The target here is a CBM6 domain-containing protein from Agaricomycetes; CBM6 is a family of carbohydrate-binding modules. The binder is a minibinder of 65 residues. Every structure and every change in binding described below is computed; none has been measured.

Target: MGDRWRPSLLGSSTYMWFPLSWSSGKPQIVQADVWNLNLSAGTYTVASGTTYEAESGSISGSATIMSDSSFSGGKAVGYLGNGGSVTINNVQGSGSVQWVSLYFANGDSAWRNTTISVNGGSSVLVDQPNTGGGHVILSVPVKLTLRSGGNTITVASNQNTYAADLDKIVVYTAS

Starting binder: GVRVFANLRKLDDDDDDDDEEEARELIIRELIDFLRKNPLPSFVRDFPLRFGGKLFYVRVTVDRS

Co-folded model of the target and the binder:
């Protein structure tokens, strides 16, 4: 009875509770879409986002450019933490709370986490689940308050271990 | 407004990936139907999806603002 249980979303399909666990295999990852839903109309649109590659930022401390064909643009930033950071400048904001997706690879069975801060402000802690491999990219979204115009985004870690390798961030339009 | 972030992870080692776009369409249609019937606040959920004889692992983040 310690297993986690999830309902199915398959409409008129049988609703079932499954134990939730991460498999040890090497699954293929499908890049997720971001959708704006109109529930009353039963319609949706694909949300627009702007991509900023992690390797285009300024790296500091232990942070290191990692090359692999699986990363967007062929590169990611690793060794974030213990003084290591990457700073992405001129991230365009609309002067509101906006969703930002962090794309990362975490091949460890243990979850990692990363910190993200805006314009030198307080950092937000973001969990980075096991992605299933060091070359397997997932994303997690976070809400950030962005000023109108250019913003400076800093990604690092406040833990004894390094954050997962950062591939890119995507900033979505305000909803 | 309602914004959804979804990640799919195909669990089979099958190289046939023609079903991925159709799986995404199924997820969004089923999610719309679910949310119309279930006025939940913002949430994150993981769930399995069987589509086209393949098993996917899906994580959705639903932001209801």
């Amino acid at each position: 009875m310690g297993d986690r249980w999830r309902p199915s979303l398959l409409g008129s399909s049988t609703y079932m509770w499954f134990p939730l666990s991460w498999s040890s295999g090497k699954p293929q990852i499908v890049q997720a879409d971001v959708w704006n839903l109109n529930l009353s109309a039963g319609t949706y649109t694909v949300a627009s986002g702007t991509t900023y590659e992690a390797e285009s930022g300024s790296i500091s401390g232990s942070a290191t450019i990692m090359s692999d064909s699986s990363f967007s643009g062929g590169k990611a930033v690793g060794y974030l933490g213990n003084g290591g950071s990457v700073t992405i400048n001129n991230v365009q904001g609309s002067g509101s709370v906006q969703w930002v997706s962090l794309y990362f690879a975490n091949g460890d069975s243990a979850w990692r986490n990363t910190t993200i801060s805006v314009n030198g402000g307080s950092s937000v802690l973001v969990d980075q689940p096991n992605t299933g491999g060091g070359h397997v990219i997932l994303s997690v979204p976070v809400k950030l308050t962005l000023r109108s115009g250019g913003n400076t985004i800093t990604v690092a870690s406040n833990q004894n271990t390094y954050a997962a390798d950062l591939d890119k961030i995507v900033v979505y339009t305000a909803s | 407004g309602v914004r959804v972030f979804a990640n799919l992870r195909k669990l089979d080692d099958d190289d046939d990936d023609d079903d991925e776009e159709e799986a995404r369409e199924l997820i969004i249609r089923e999610l719309i139907d679910f949310l119309r019937k279930n006025p939940l606040p913002s949430f994150v959920r993981d769930f399995p999806l069987r589509f086209g004889g393949k098993l996917f692992y899906v994580r959705v983040t639903v932001d209801r603002s």

The starting design approaches the target with two main elements. Its first strand runs alongside a target strand, and the two join through backbone hydrogen bonds: the binder's Val2 with the target's Leu37, Val4 with Trp35, and Ala6 with Asp33. Between these, Arg3 and Phe5 reach towards another patch of the target, which includes Val34, Trp99 and Pro141. The binder's first helix lies across the same region of the target, with Arg24 beside Asp33 and Trp35, and with Ile28 and Ile32 among Trp35, Leu37 and Tyr44. The binder's second and third strands add contacts at the edges, near the target's Leu9, Phe18 and Lys143.

Mutations are tried one at a time. One that is predicted to strengthen binding is kept, and the result becomes the parent sequence for the next mutant; otherwise the parent sequence stays as it is.

## L49V

L49V vs. the parent sequence: equivalent, by prediction. Leu49 sits on the binder's second strand and has no lasting contact with the target, and Val49 has none either. The modelled pose does shift. The binder's Arg24 gains a hydrogen bond to the target's Gln31, while Phe47 moves off Leu9. Valine is only slightly smaller than leucine and equally apolar, which probably explains why so little changes. The parent sequence stays as it is.

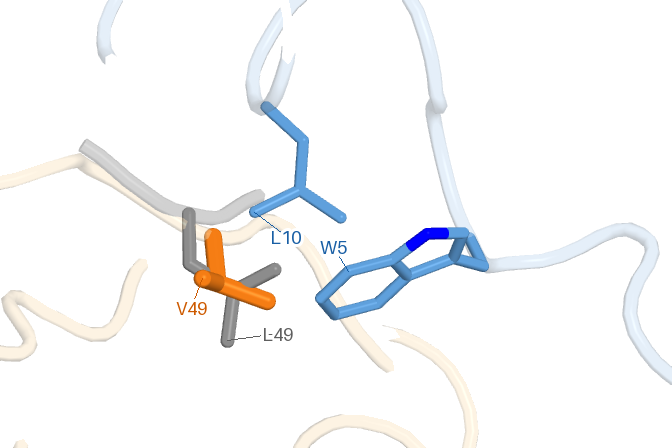
Close-up of L49V, with the old side chain in gray, the new one in orange and the target's Trp5 and Leu10 in blue. Throughout, dashed lines are the polar contacts of just the one model drawn; only those that persist from model to model count as bonds in the text.

## E25P

The E25P change seems to do nothing to the predicted affinity. Glu25, on the binder's first helix, makes a hydrogen bond to the target's Tyr44. Pro25 makes no steady contact, and as the pose shifts, the binder's Ile28 also leaves Leu37 and Ile32 leaves Tyr44. Proline is usually a poor fit inside a helix, so the neutral result is surprising, and the contacts do not account for it. At most, the hydrogen bond to Tyr44 appears to be worth little here. The parent sequence is again unchanged.

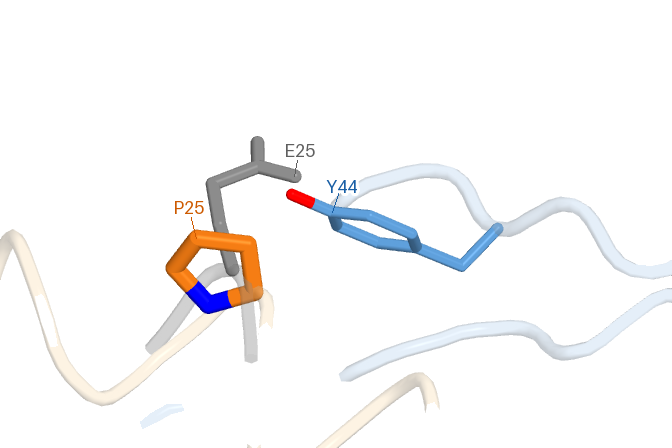
Close-up of E25P, with the target's Tyr44.

## R3E

R3E seems to enhance affinity, according to the prediction. Arg3, on the binder's first strand, packs against the target's Val34 and Ser175 and makes hydrogen bonds to Asn36 and Thr173. Glu3 gives these up. In the shifted pose it forms a salt bridge with the target's Lys143, a hydrogen bond to Ser175 and a contact with Trp99. The neighbouring Phe5 also gains contacts with Ala32, Ser101 and Val140. A likely reason is charge: an acidic side chain suits a site beside a lysine better than a basic one does. R3E is carried forward into the parent sequence.

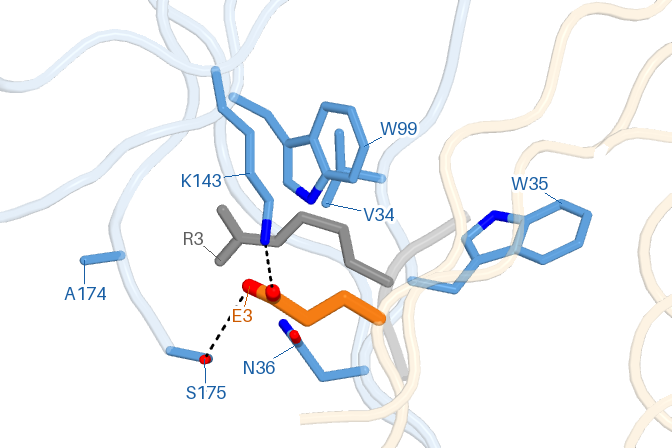
Close-up of R3E, with the target's Val34, Trp35, Asn36, Trp99, Lys143, Ala174 and Ser175.

## R24G

R24G vs. the parent sequence: much weaker, as predicted. Arg24 belongs to the binder's first helix, where it forms a salt bridge with the target's Asp33 and lies against Trp35. With Gly24, the modelling no longer settles on a docked arrangement it can trust, so there are no new contacts to compare. Glycine has no side chain, and the simplest inference is that both the positive charge facing Asp33 and the cover over Trp35 are missed. The mutation is not kept.

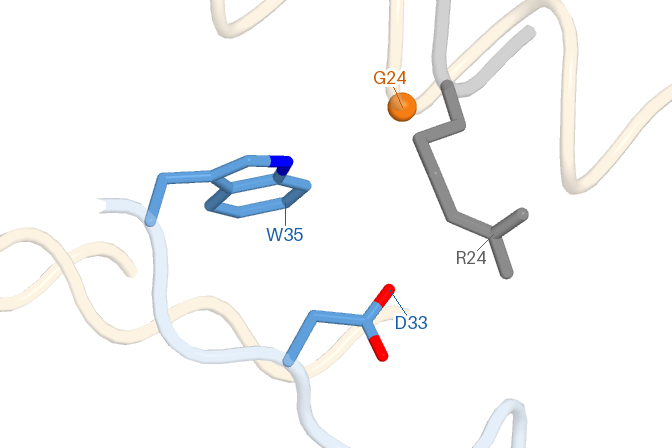
Close-up of R24G, with the target's Asp33 and Trp35.

## I28F

The I28F change seems to hurt, and the predicted loss is large. Ile28 sits one helical turn on from Arg24 and packs against the target's Trp35 and Tyr44. Phe28 is also hydrophobic, yet the model finds no reliable pose for the mutant. Since the apolar character is retained, size is the likelier problem: the bulkier aromatic ring may not fit where isoleucine does. The parent sequence keeps Ile28.

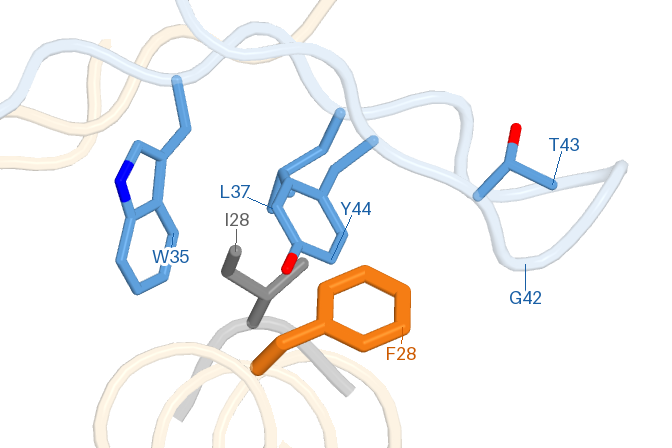
Close-up of I28F, with the target's Trp35, Leu37, Gly42, Thr43 and Tyr44.

## V4E

V4E seems to diminish affinity, with a large predicted drop. Val4 lies in the middle of the paired strands. Its backbone hydrogen-bonds with that of the target's Trp35, and its side chain packs against Trp35 and Leu37. With Glu4, no dependable docked structure emerges. The probable reason is polarity, because a negatively charged side chain is a poor partner for two large apolar residues. Val4 remains in the parent sequence.

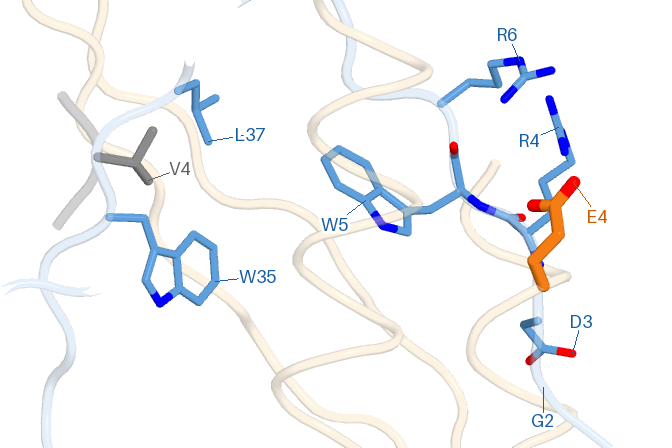
Close-up of V4E, the mutant laid onto the earlier design's pose, with the target's Gly2, Asp3, Arg4, Trp5, Arg6, Trp35 and Leu37.

## V4Y

V4Y vs. the parent sequence: much weaker in the prediction. The site is the same, with Val4 against the target's Trp35 and Leu37. Tyr4 brings an aromatic ring that could in principle stack on a tryptophan, but the modelled complex again lacks a pose to rely on. Tyrosine carries no charge at neutral pH, so charge cannot be the cause here. Its much greater bulk is a plausible one. The mutation is set aside.

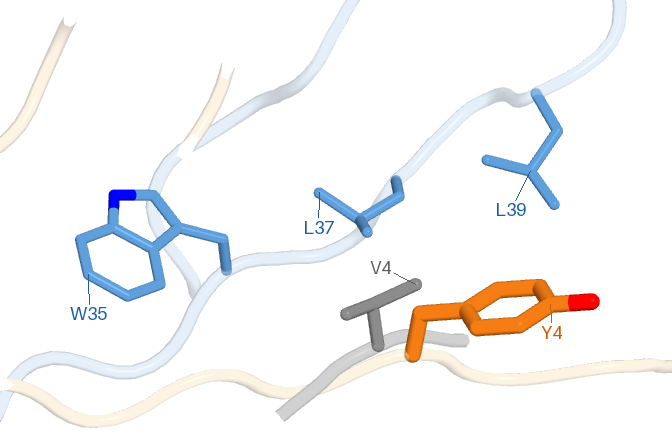
Close-up of V4Y, with the target's Trp35, Leu37 and Leu39.

## L35I

The L35I change seems to hurt, by a plain margin in the prediction. Leu35 is near the end of the binder's first helix and packs against the target's Leu39. Ile35 keeps that contact, but the pose shifts and the adjacent Arg36 no longer packs on Leu39. The two side chains have the same size and polarity and differ only in where they branch, so shape may matter here. The contacts offer only a partial explanation. Leu35 is retained.

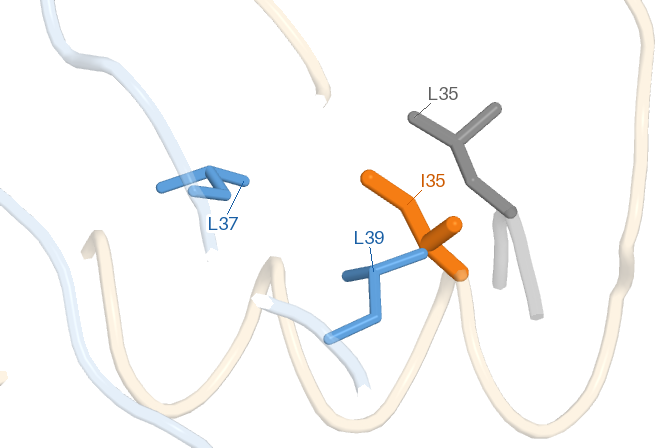
Close-up of L35I, with the target's Leu37 and Leu39.

## L11R

L11R seems to leave predicted affinity intact. Leu11 lies in the loop after the binder's first strand, where it packs against the target's Trp22. Arg11 loses that contact and instead makes a hydrogen bond to the backbone of the target's Ser21. Elsewhere, the binder's Phe47 gains a contact with Pro7 and Thr61 gains one with Trp99. One apolar contact seems to have been traded for a polar one of similar value, as might be expected at the rim of an interface. The parent sequence does not change.

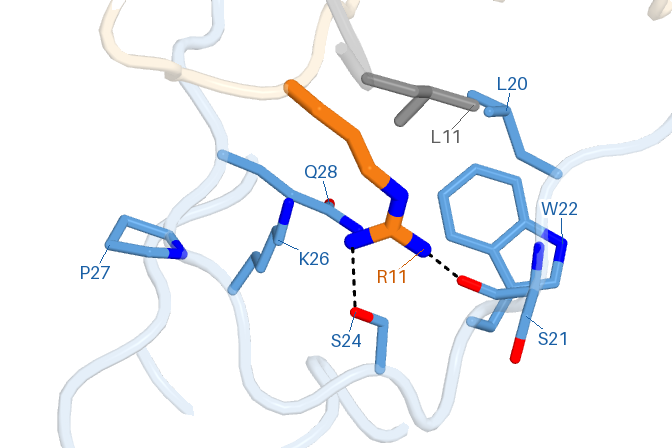
Close-up of L11R, the old binder laid onto the new pose, with the target's Leu20, Ser21, Trp22, Ser24, Lys26, Pro27 and Gln28.

## I28S

I28S vs. the parent sequence: much weaker, again by prediction. This mutation returns to the helix position that faces the target's Trp35 and Tyr44. Ser28 is smaller than isoleucine and polar, and the model cannot place the mutant with confidence. A short hydroxyl side chain would cover little of the apolar surface that Ile28 covers. Together with I28F, this result suggests that the site needs a side chain that is both hydrophobic and of moderate size. Ile28 stays.

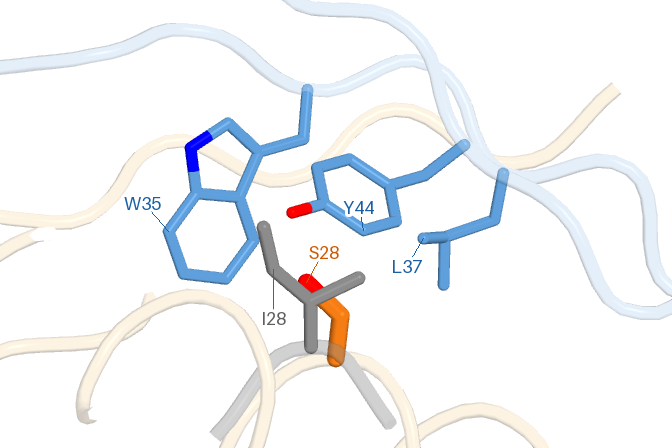
Close-up of I28S, with the target's Trp35, Leu37 and Tyr44.

## V4L

The V4L change seems to hurt, and the predicted loss is large. Leucine is the mildest of the three replacements tried at this strand position: it is apolar like valine and only one carbon larger. Even so, Leu4 leaves the model without a trustworthy pose against the target's Trp35 and Leu37. Hydrophobic character alone is evidently not enough in these predictions, and the space beside the paired strands may be tight. Val4 is kept once more.

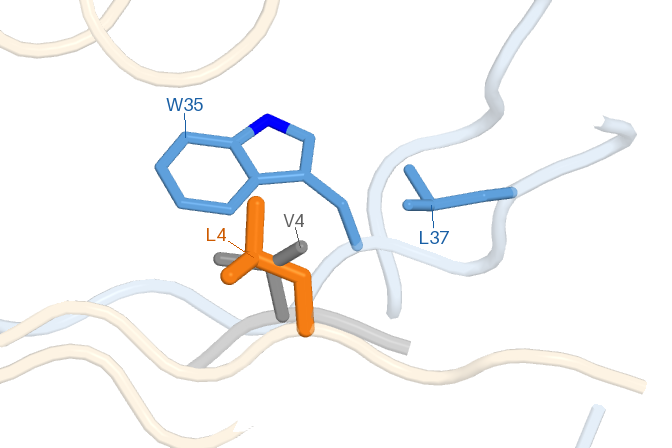
Close-up of V4L, with the target's Trp35 and Leu37.

## F5L

F5L seems to diminish affinity, plainly though not drastically, in the prediction. Phe5, on the binder's first strand, reaches the target's Ala32, Val34, Trp99, Ser101, Val140 and Pro141. Leu5 keeps Val34, Trp99 and Pro141 but loses the other three. New contacts from the binder's Thr61 to Trp99 and from Asp63 to Lys143 do not make up the difference. The smaller, non-aromatic side chain probably fills the site less well. The parent sequence keeps Phe5.

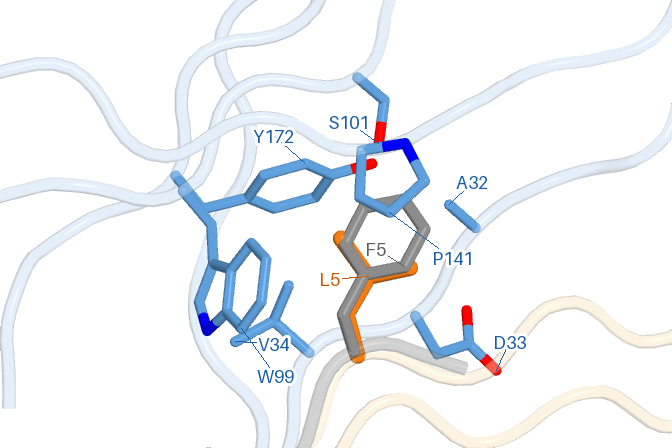
Close-up of F5L, with the target's Ala32, Asp33, Val34, Trp99, Ser101, Pro141 and Tyr172.

## F5K

F5K vs. the parent sequence: much weaker, as modelled. The mutation puts a positively charged side chain where Phe5 meets the mostly apolar group formed by the target's Ala32, Val34, Trp99, Val140 and Pro141. No convincing docked pose results. Lysine is long enough to span the site, so the likelier fault is its charge, which finds little to favour it among these residues. Phe5 remains.

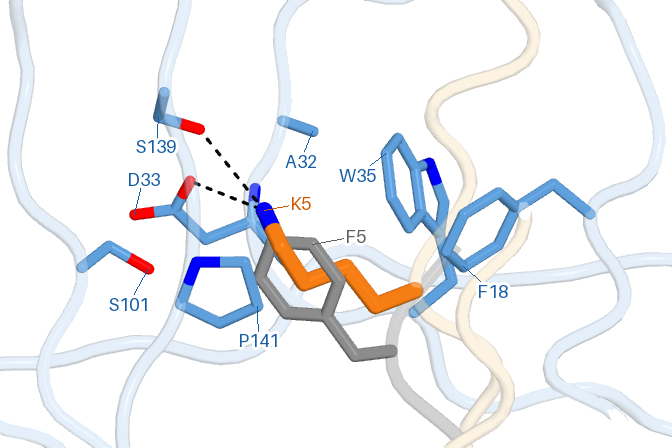
Close-up of F5K, with the target's Phe18, Ala32, Asp33, Trp35, Ser101, Ser139 and Pro141.

## V44P

The V44P change seems to hurt, by a plain margin in the prediction. Val44, on the binder's second strand, only grazes the target near Ser12, Ser13 and Tyr15, and Pro44 has no steady contact at all. The pose shifts, and two helix contacts disappear: Glu25 with the target's Tyr44, and Glu30 with Trp5. With so little lost at the site itself, the effect may be indirect, since proline lacks the backbone hydrogen that strand pairing normally uses. The mutation is dropped.

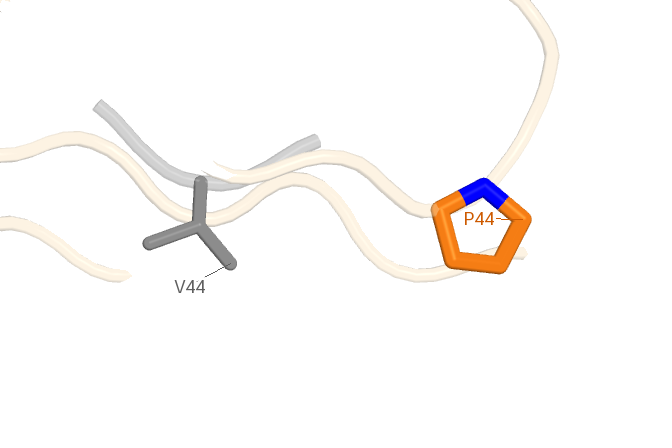
Close-up of V44P, the old binder laid onto the new pose, with no target residue close enough to be drawn.

## A6M

A6M seems to enhance affinity, and the predicted gain is large. Ala6 is on the binder's first strand, where its backbone hydrogen-bonds with that of the target's Asp33 and its small side chain touches Trp35. Met6 keeps both interactions. Around it, Glu3 gains a hydrogen bond to Trp99 and Ile28 gains a contact with Leu37, while Val4 and Ile27 lose theirs with Trp35. A reasonable inference is that methionine, being longer and apolar, covers more of the tryptophan than alanine can. A6M joins R3E in the parent sequence.

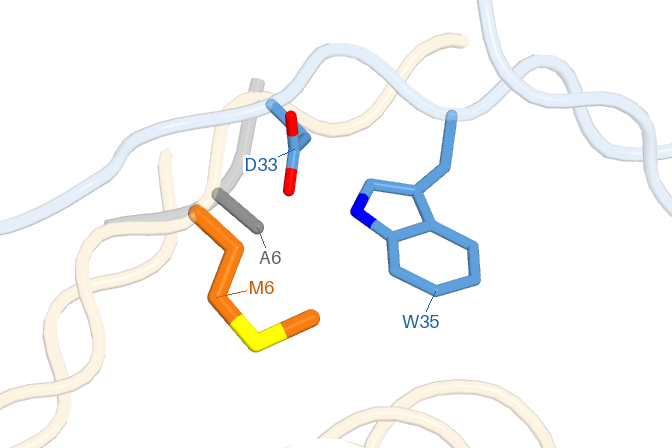
Close-up of A6M, with the target's Asp33 and Trp35.

## D46I

D46I vs. the parent sequence: equivalent, by prediction. Asp46, on the binder's second strand, packs against the target's Tyr15 and Trp17 and hydrogen-bonds to the backbone of Met16. Ile46 keeps only a faint touch on Trp17, and the backbone hydrogen bond between the binder's Arg50 and the target's Asp3 also goes. From these losses a drop in predicted affinity might be expected, and the contacts do not show what offsets them. The parent sequence is left as it is.

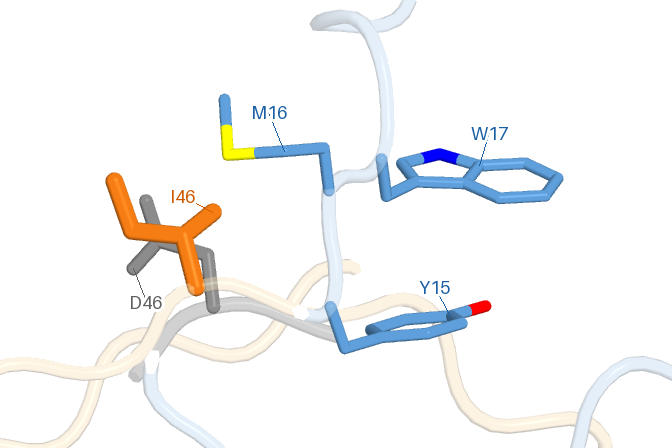
Close-up of D46I, with the target's Tyr15, Met16 and Trp17.

## E30W

The E30W change seems to do nothing to predicted affinity. Glu30, on the binder's first helix, packs against the target's Trp5. Trp30 makes no steady contact, despite its large aromatic surface, and the backbone hydrogen bond between Arg50 and the target's Asp3 is lost here too. The contact with Trp5 appears to contribute little, and added bulk does not help if it finds nothing to rest on. Glu30 stays in the parent sequence.

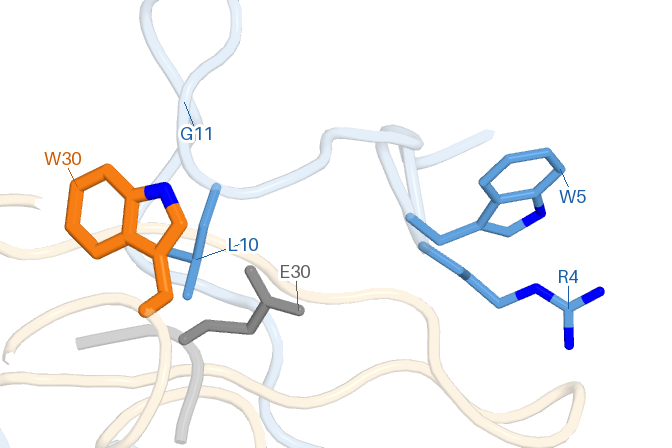
Close-up of E30W, with the target's Arg4, Trp5, Leu10 and Gly11.

## The best design and what the target wants

The best design is the parent sequence carrying R3E and A6M, and it is predicted to bind far more strongly than the starting design.

Final binder: GVEVFMNLRKLDDDDDDDDEEEARELIIRELIDFLRKNPLPSFVRDFPLRFGGKLFYVRVTVDRS

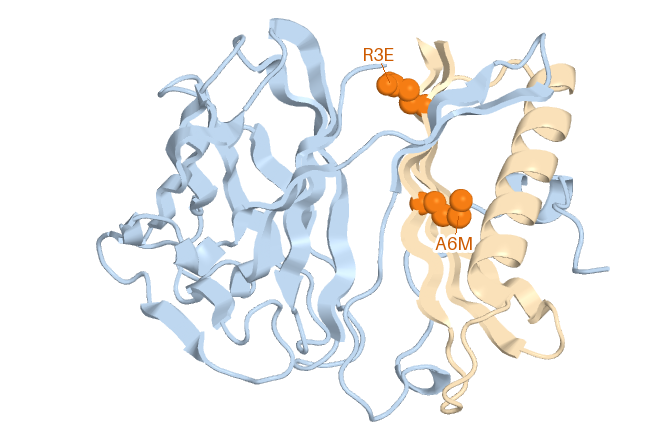
The whole final complex, with the target in pale blue, the binder in pale orange and the side chains that differ from the start as orange spheres.

The predictions favor a binder strand paired with the target's Asp33 to Leu37, backed by a helix over Trp35, Leu37 and Tyr44. Along that strand, each position asks for something different. Position 3 favors an acidic side chain, probably because of the target's Lys143. Position 4 favors valine: glutamate, tyrosine and even leucine are all predicted to cost a great deal. Position 5 favors the full aromatic ring of phenylalanine, with leucine a weaker substitute and lysine a poor one, as modelled. Position 6 favors methionine over alanine, in keeping with its place against Trp35.

On the helix, position 28 favors isoleucine, since both a larger aromatic side chain and a small polar one are predicted to fail. Arginine at position 24 appears important beside Asp33, although glycine is the only replacement tried. Leucine is preferred to isoleucine at position 35, for reasons the contacts only partly show.

The things to avoid, on these predictions, are charge against the apolar patches, extra bulk at positions 4 and 28, and proline at position 44. Single changes at positions 11, 25, 30, 46 and 49 are predicted to make little difference, so these sites look more tolerant, at least for the replacements tried. In the predictions, losing a contact at the edge of this interface often matters less than disturbing the strand and helix at its centre.